Minibinder design against a Nocardia DUF4440 protein

The target was a DUF4440 domain-containing protein from Nocardia, possibly a single domain of the full protein.

Target sequence: MPDTWSDPLDPVTEIEKAHALLATWLGSEAPRQIFDEFARTLHVAFTMVTIDGTTVDRAELLEGLPAARNSRPGLVIEISQARILVGTAELVVVRFLERHRLADAHTDRSVTAVLSVDEVRGFSWRALQETAVAD

Its site combined a largely nonpolar patch (Leu26, Met48, Leu61, Gly64, Leu65, Ala67 and Ala68) with the acidic helix residues Glu60 and Glu63, a stretch of strand and loop from Thr50 to Val56, and a loop bearing Ser71 and Arg72. Arg109 and Glu130 lay on nearby strands.

Starting binder, 69 residues: QRFDGDFAQWAYRVLRKARRELRAAEDSDDGSDENRRRRRRLRRAIRVVIALYRLFVGESADEFIEEIQ

In silico complex, binder last:
Amino acid sequence: MPDTWSDPLDPVTEIEKAHALLATWLGSEAPRQIFDEFARTLHVAFTMVTIDGTTVDRAELLEGLPAARNSRPGLVIEISQARILVGTAELVVVRFLERHRLADAHTDRSVTAVLSVDEVRGFSWRALQETAVAD
Amino acid sequence: QRFDGDFAQWAYRVLRKARRELRAAEDSDDGSDENRRRRRRLRRAIRVVIALYRLFVGESADEFIEEIQ
């Protein structure tokens, strides 16, 4: 059996996984397991700064998210231009472009995020800031 | 009606309640620190719901906010 804790952790895979979970939850009649898996990606102390400049913590995000199930049917979130800005044994700072596509339209946001590193459990999202990208 | 989604209904209820309580706290303002902290918490709660609306619905909540006034 492969030794999963000796495998190199790839922050880009984590970025894609977390956003696929979110897109599945927002974009379909997803089962509750998808919400639970998304919530588990978030560090207990997670915060984000939205494109409106508002800081939202983990509890606030997860309080609103159940009602948002399938609020954007068919939503796809595409990650591109991922870069590791800083990497240490305890955390990784990443930059990426996050595209939200619905039908023939899209919106983009530039994201800087901090992932906490746990040698056994992998990554958890500690913080992120979104900036809207103009059309 | 603009409140036909689950999230829109949730946001409507939270915003309406927070705005009612904020008006009540403003109307009963006695200059106390307790009243100031309560008003601050309520204003933040309103900002958070608006931010979540944009995050989850993908559009500004401005029109939605105007309709619930």
């Amino acid at each position: 059996m492969p030794d999963t804790w000796s495998d190199p952790l790839d922050p880009v895979t984590e970025i894609e996984k977390a956003h696929a979970l979110l897109a599945t939850w927002l974009g379909s009649e997803a089962p509750r397991q998808i919400f639970d898996e998304f919530a588990r990606t978030l560090h207990v102390a997670f915060t984000m700064v939205t494109i409106d400049g508002t800081t939202v913590d983990r509890a606030e995000l997860l309080e609103g998210l159940p009602a948002a199930r399938n609020s954007r049917p068919g939503l796809v979130i595409e990650i591109s231009q991922a870069r590791i800005l800083v990497g240490t044994a305890e955390l990784v700072v990443v930059r990426f472009l996050e595209r939200h596509r619905l039908a023939d339209a899209h919106t983009d946001r530039s994201v800087t995020a901090v992932l906490s590193v746990d040698e056994v459990r992998g990554f958890s999202w500690r913080a992120l800031q979104e900036t809207a990208v103009a059309d | 009606q603009r409140f036909d989604g689950d999230f829109a209904q949730w946001a409507y209820r939270v915003l309406r309640k927070a705005r009612r309580e904020l008006r009540a706290a403003e109307d009963s303002d006695d200059g106390s620190d307790e009243n100031r902290r309560r008003r601050r918490r309520l204003r933040r709660a309103i900002r958070v719901v608006i931010a979540l609306y944009r995050l989850f619905v993908g559009e500004s909540a401005d029109e939605f906010i105007e309709e619930i006034q």

The binder's first helix laid Phe7 and Trp10 across the target's Gly64 and Ala67. Its second helix met the rest of the site through Arg44, Val48, Ala51, Leu52, Arg54, Leu55 and Phe56. Each variant was made from the running best and compared with it, and all mutations were in the binder. Every structure and outcome here was predicted by computer, with no experimental check.

1. Val57Leu was predicted to be beneficial. At the end of the binder's second helix, valine had only grazed the target's Arg72, whereas the leucine variant made a backbone hydrogen bond to it. Leucine lacks valine's branch next to the backbone and generally suits helices better, which may have helped this end settle against the target's loop. The variant became the running best.

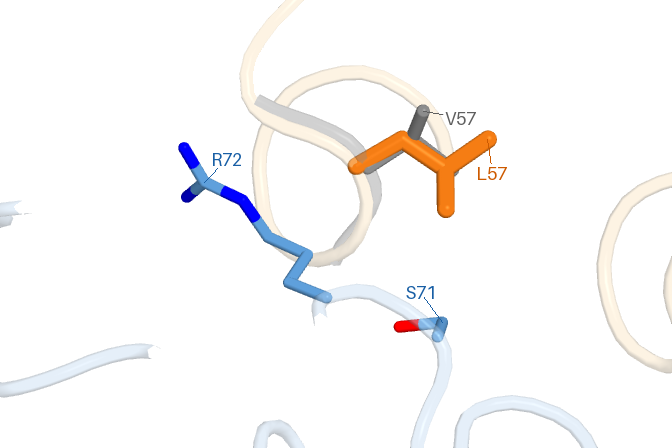
Val57Leu beside the target's Ser71 and Arg72, with the old side chain gray, the new one orange and target residues blue. Dashes in these pictures mark polar contacts in a single prediction; some don't hold up in repeat predictions, and the text doesn't count them.

2. Phe3His + Asp6Pro + Leu55Arg greatly weakened predicted binding. Binder position 3 stayed off the target, and position 6 still only brushed its Ala67. Arg55 exchanged leucine's packing on the target's Met48 for salt bridges to Glu98 and Glu130 and a hydrogen bond to His100, but came close to the like-charged Arg109. The binder's Phe56 also lost the target's Gly64 and Ala68. Arginine was a plausible culprit, though this combination did not isolate it.

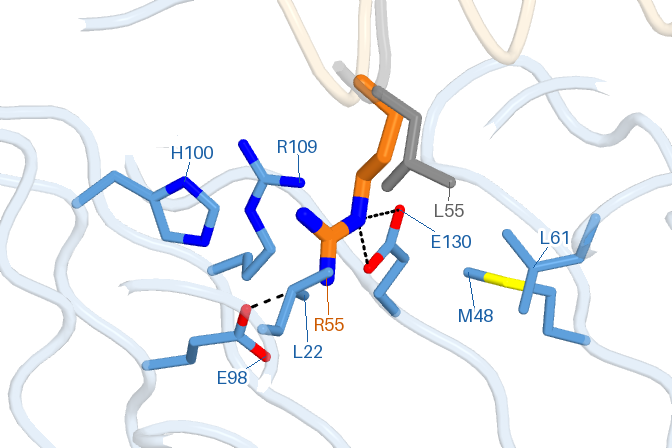
Leu55Arg among the target's Met48, Glu98, His100, Arg109 and Glu130.

3. Val48Ser + Ala51Ile + Leu52Met underperformed severely in silico, and the binder could no longer be placed reliably. These second-helix positions had rested on the target's Glu60, Thr50 and Thr54, and Leu61, respectively. Serine removed nonpolar surface, isoleucine added bulk and methionine added flexibility, any of which could have spoiled the fit.

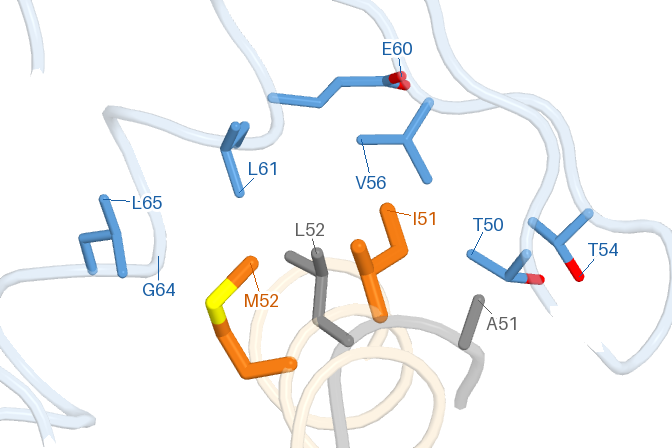
Leu52Met and Ala51Ile with the target's Thr50, Thr54, Glu60 and Leu61.

4. Asp4Ala was predicted to be neutral. Neither residue made a lasting target contact from the binder's N-terminal loop, so the lost charge apparently mattered little. The running best was retained.

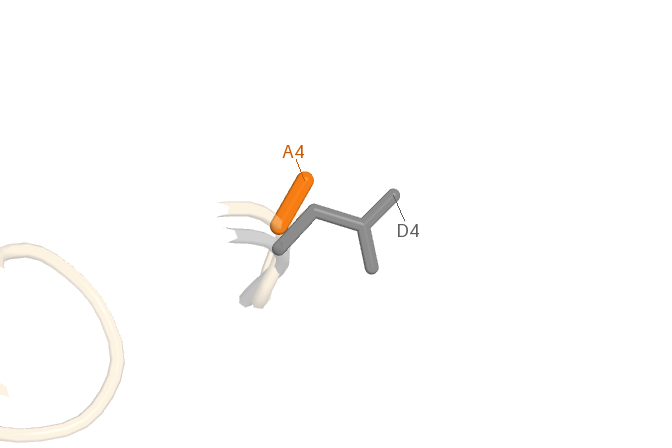
Asp4Ala, with no target residue near enough to be drawn.

5. Ala51Ser was predicted to be strongly deleterious. Alanine, in the second helix, had nestled against the target's Thr50 and Thr54. Serine kept the Thr54 contact and hydrogen-bonded to Thr50, while the binder's Arg54 came off the target's Ile51. The new bond may not have repaid the cost of taking a hydroxyl out of water, and serine also favors helices less than alanine.

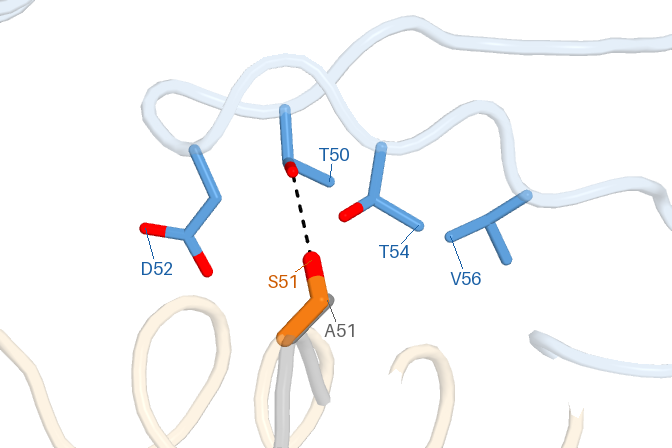
Ala51Ser near the target's Thr50, Asp52, Thr54 and Val56.

6. With Phe7Val + Trp10Arg + Phe56Tyr, predicted binding was far weaker, and no dependable complex emerged. The binder's Phe7 and Trp10 had covered the target's helix around Gly64 and Ala67, where small residues leave room for broad rings. Its Phe56 had reached the target's Leu26, Leu61 and Leu65. Losing two rings and adding a hydroxyl to the third probably undermined this nonpolar packing, but their separate effects were unknown.

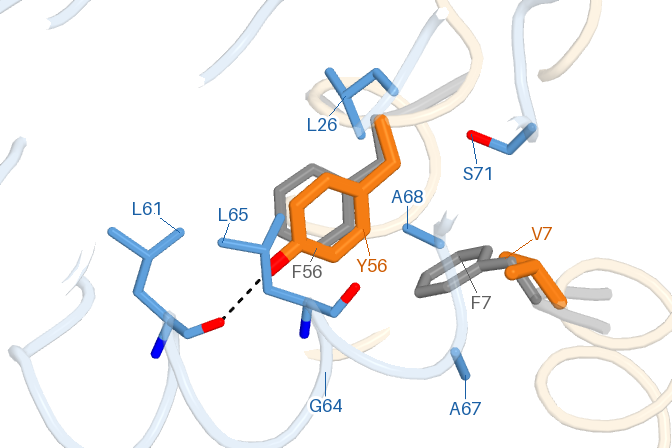
Phe56Tyr and Phe7Val with the target's Leu26, Leu61, Gly64, Leu65, Ala67 and Ala68.

7. Asp6Met + Phe7Trp + Ala51His fell far below the running best in silico and left the binding mode uncertain. Binder Asp6 had been peripheral, but Phe7 had lain close enough to the target's Ala67 for their backbones to hydrogen-bond. Larger side chains there and at binder position 51 may have held the helices away from the target.

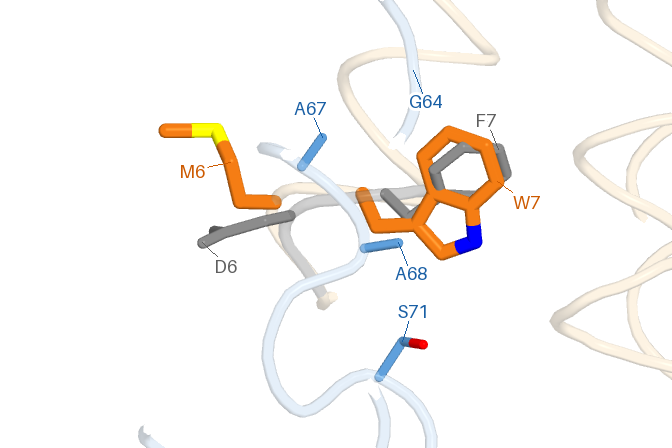
Phe7Trp and Asp6Met, laid onto the earlier design's pose, near the target's Gly64, Ala67 and Ala68.

8. Asp6Met + Leu55Phe + Leu57Lys was predicted to be highly deleterious, with no trustworthy placement of the binder. Leu55 had contacted the target's Met48, and Leu57 had bonded through the backbone to its Arg72. A rigid ring might have fitted poorly at the first position, or lysine might have been repelled by the arginine at the second. No single cause could be assigned.

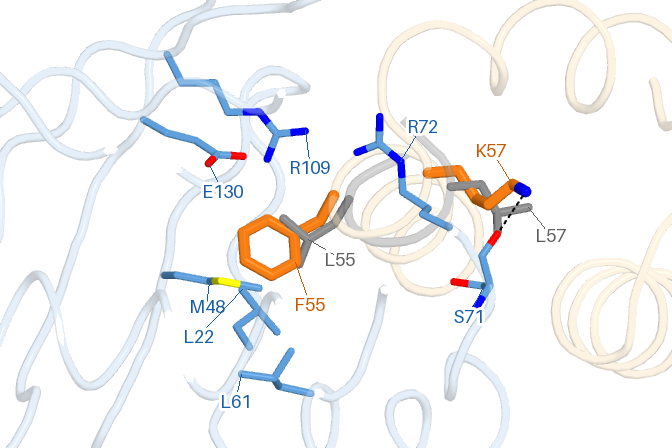
Leu55Phe and Leu57Lys with the target's Met48, Ser71, Arg72 and Arg109.

9. Arg16Lys + Arg44His + Arg54Asn left predicted binding about the same. Binder position 16 stayed off the interface. His44 preserved arginine's hydrogen bond to the backbone of the target's Thr55 and replaced the salt bridge to Glu60 with a hydrogen bond. Asn54 gave up packing on the target's Ile51 and the salt bridge to Asp52. Neither salt bridge appeared essential, although opposing effects could have cancelled. The mutations were not adopted.

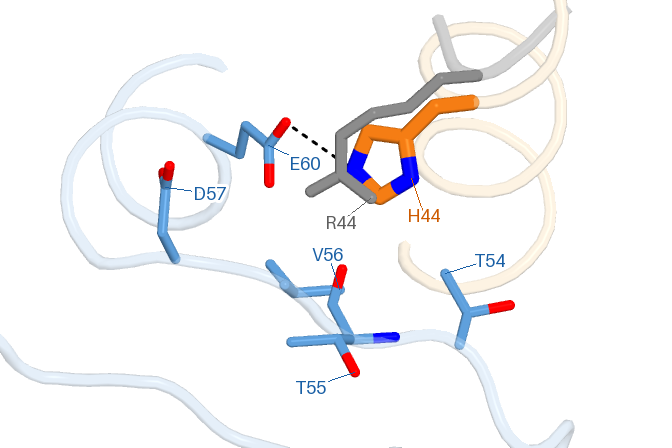
Arg44His beside the target's Thr54, Thr55, Val56 and Glu60.

10. For Asp6Ile + Arg47Glu + Phe56His, predicted binding dropped sharply and the binder's position became unreliable. Binder Asp6 and Arg47 had only skimmed the target's Ala67 and Thr54, while Phe56 had been surrounded by nonpolar target residues. A polar histidine among leucines was an obvious suspect, but Glu47 also brought negative charge toward an acidic region.

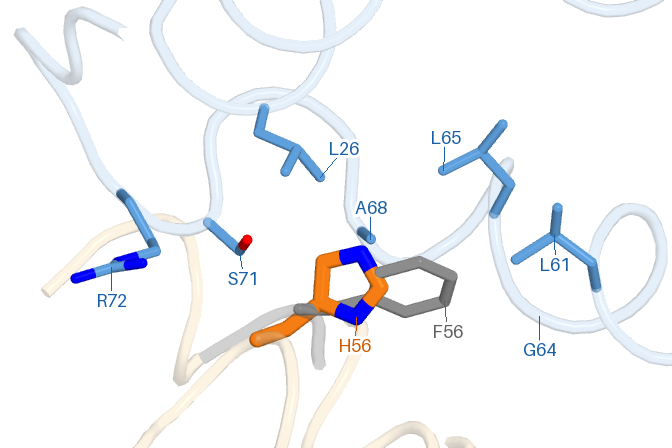
Phe56His, laid onto the earlier design's pose, among the target's Leu26, Leu61, Gly64, Leu65 and Ala68.

11. Phe3His + Val14Lys + Arg44His outperformed the running best in silico. In the first helix, Val14 had made no persistent target contact, but the longer, positive Lys14 formed a salt bridge with the target's Glu63. His44 again hydrogen-bonded to the target's Thr55 backbone and Glu60, and His3 stayed clear of the interface. The added salt bridge was a reasonable explanation, though Val14Lys was not tested alone. All three mutations were carried forward in the new running best.

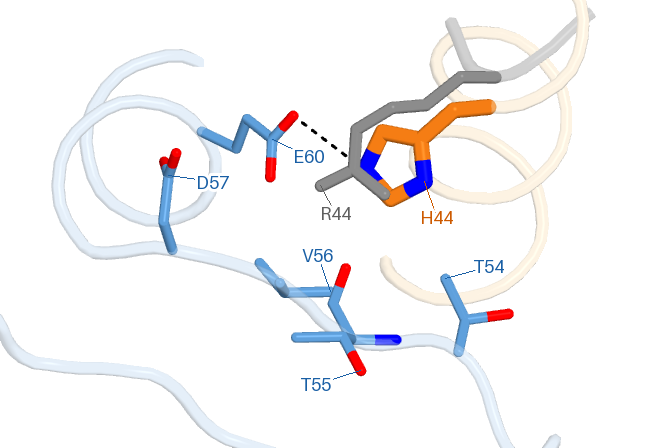
Arg44His with the target's Thr54, Thr55, Asp57 and Glu60.

12. Leu55Arg alone made predicted binding much weaker. As in variant 2, arginine abandoned the target's Met48 and paired with its Glu98 and Glu130, close to the positive Arg109. The binder's Phe56 lost both its contact with the target's Gly64 and a backbone hydrogen bond to Ser71. The salt bridges apparently could not offset lost nonpolar packing, nearby like charge and a disturbed neighbor.

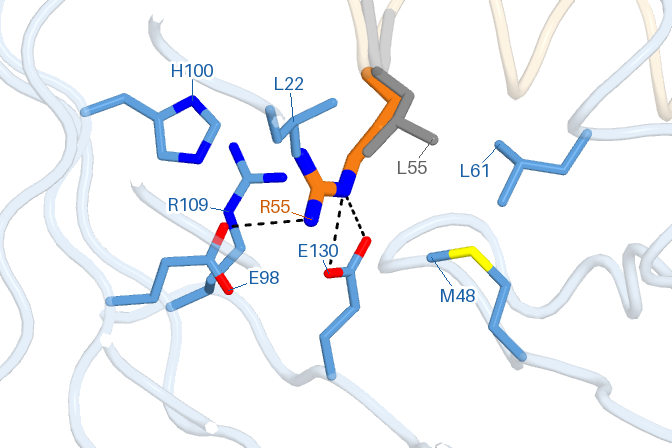
Leu55Arg with the target's Met48, Leu61, Glu98, Arg109 and Glu130.

13. Gly58Glu was predicted to be deleterious. Glycine, in the loop after the second helix, had made only a glancing contact with the target's Arg72. Glutamate formed salt bridges with the target's Arg72 and Arg109 and hydrogen bonds with His100 and Thr107. However, the binder's Phe56 lost its bond to the target's Ser71, and Arg54 lost its packing on Ile51. The turn may have needed glycine's backbone freedom more than extra polar contacts.

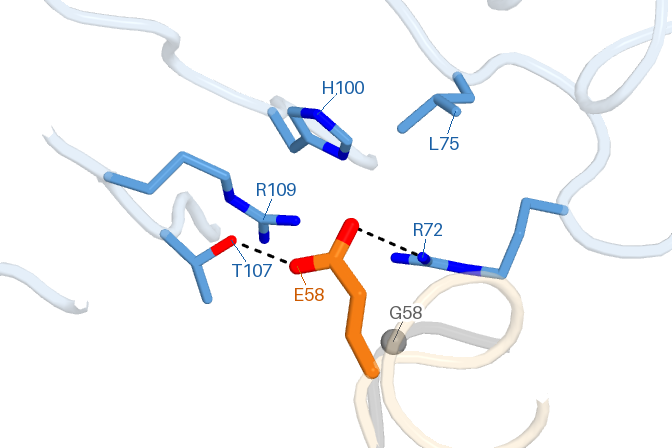
Gly58Glu among the target's Arg72, His100, Thr107 and Arg109.

14. Val48Ser + Phe56Met + Gly58Arg underperformed by a wide margin in silico, yielding no credible bound arrangement. The variant removed the binder valine that had lain against the target's Val56 and Glu60, along with the ring that had filled its leucine patch. It also put a positive charge near the target's Arg72. Each mutation could have contributed.

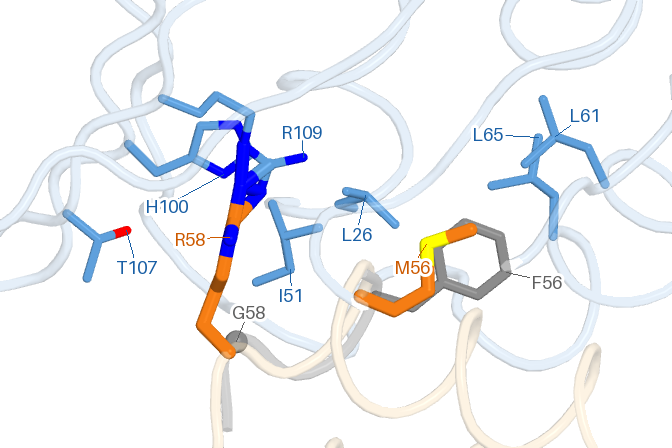
Phe56Met and Gly58Arg with the target's Leu26, Leu61, Leu65, His100 and Arg109.

15. With Asp6Pro, predicted binding was weaker. Both residues merely brushed the target's Ala67, so direct contacts did not explain the result. Proline may have altered the start of the first helix, next to the binder's Phe7. Farther away, the binder's Leu57 settled against the target's Ser71 as Phe56 lost its hydrogen bond there.

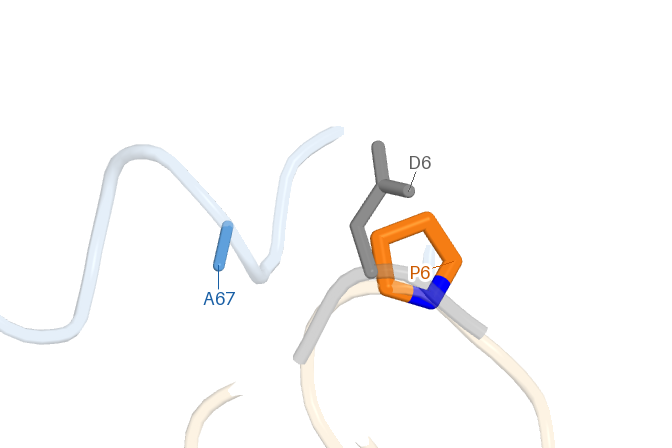
Asp6Pro beside the target's Ala67.

16. Asp27Gly made no appreciable difference to predicted binding. This first-helix position was away from the target with either residue, and glycine's tendency to loosen helices had no evident cost. It was not kept.

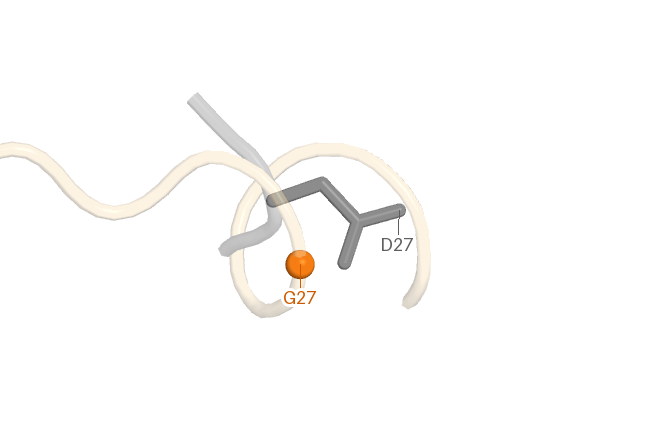
Asp27Gly, with no target residue within drawing distance.

17. Gln1Asn was predicted to be neutral. It shortened an amide side chain at the binder's N-terminus, where neither residue engaged the target consistently. The running best stood.

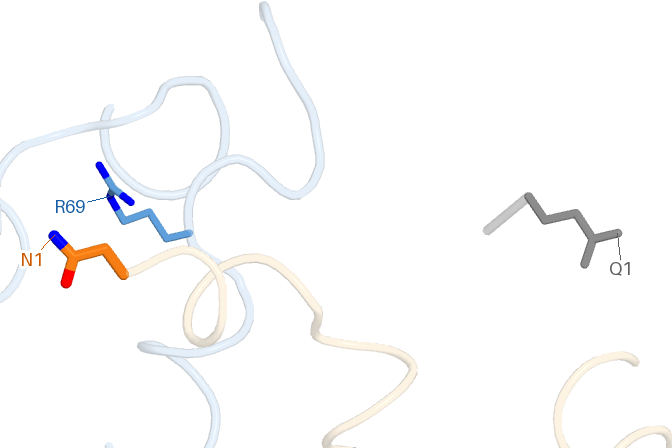
Gln1Asn, with the old binder laid onto the new pose, near the target's Arg69.

18. Leu57Ile underperformed in silico. In the running best, leucine now only lightly touched the target's Ser71 and Arg72. Isoleucine restored the backbone hydrogen bond to Arg72, but the binder's Phe56 lost its bond to Ser71. The Arg72 bond alone was therefore unlikely to explain variant 1. Leucine had fared better than both valine and isoleucine, suggesting that branching next to the backbone suited this helix end poorly.

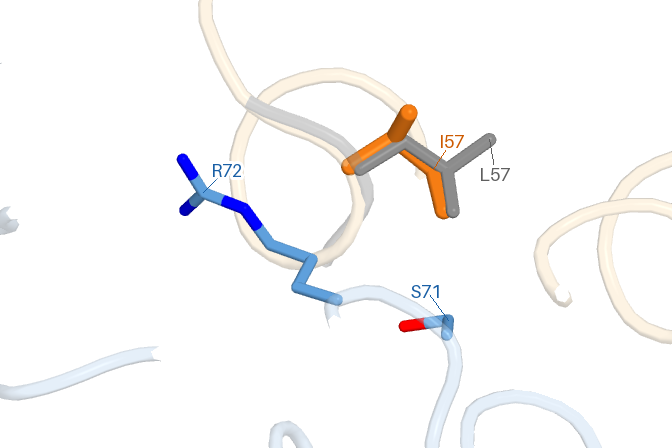
Leu57Ile next to the target's Ser71 and Arg72.

19. Arg47Val weakened predicted binding. Both side chains only grazed the target's Thr54 from the second helix, and the binder's Arg54 gained packing on the target's Asp52, so the contacts offered no explanation. Arginine may have helped through helix stability or longer-range attraction to the acidic surface.

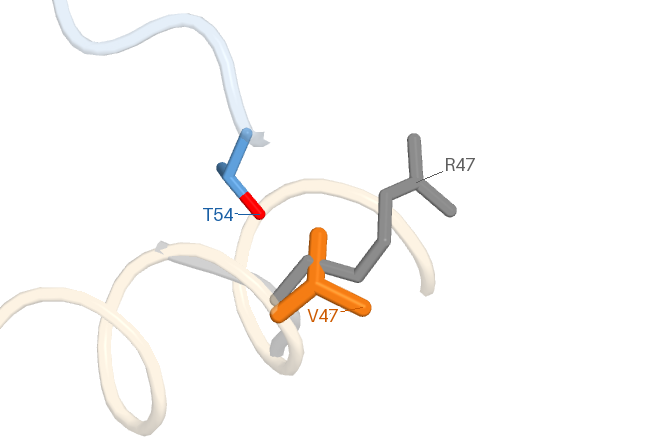
Arg47Val beside the target's Thr54.

The best design overall was variant 11, which carried Phe3His + Val14Lys + Arg44His + Val57Leu relative to the start. Its predicted binding was far stronger than the starting binder's, and its interface was modelled with confidence.

Final binder: QRHDGDFAQWAYRKLRKARRELRAAEDSDDGSDENRRRRRRLRHAIRVVIALYRLFLGESADEFIEEIQ

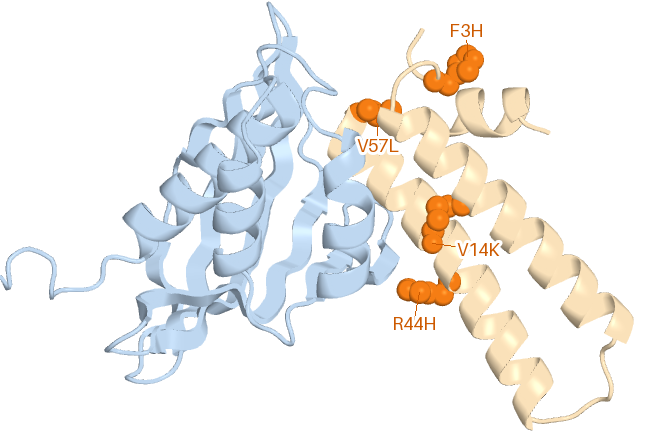
The final complex, with the target pale blue, the binder pale orange and side chains that differ from the start as orange spheres.

The predictions favored a binder with a closely fitted nonpolar center. Its Phe7 and Trp10 covered the target's Gly64 and Ala67, its Phe56 occupied the patch around the target's Leu26, Leu61 and Leu65, and its Val48 and Leu52 lay against the target's Val56 and Leu61. These positions were changed only in combinations, so their individual requirements remained inferred. Single mutations gave firmer support for a small, nonpolar alanine at binder position 51, leucine at 55 and 57, glycine at 58, aspartate over proline at 6, and arginine over valine at 47.

Around that center, the predictions favored lysine at binder position 14, facing the target's Glu63, and accepted either histidine or arginine at 44 to hydrogen-bond with the target's Thr55 backbone and engage Glu60. Binder positions 1, 4 and 27 tolerated the changes tried. The main thing to avoid was gaining polar contacts at the expense of the existing fit: Ser51, Arg55 and Glu58 each gave the binder new hydrogen bonds or salt bridges, and each weakened predicted binding.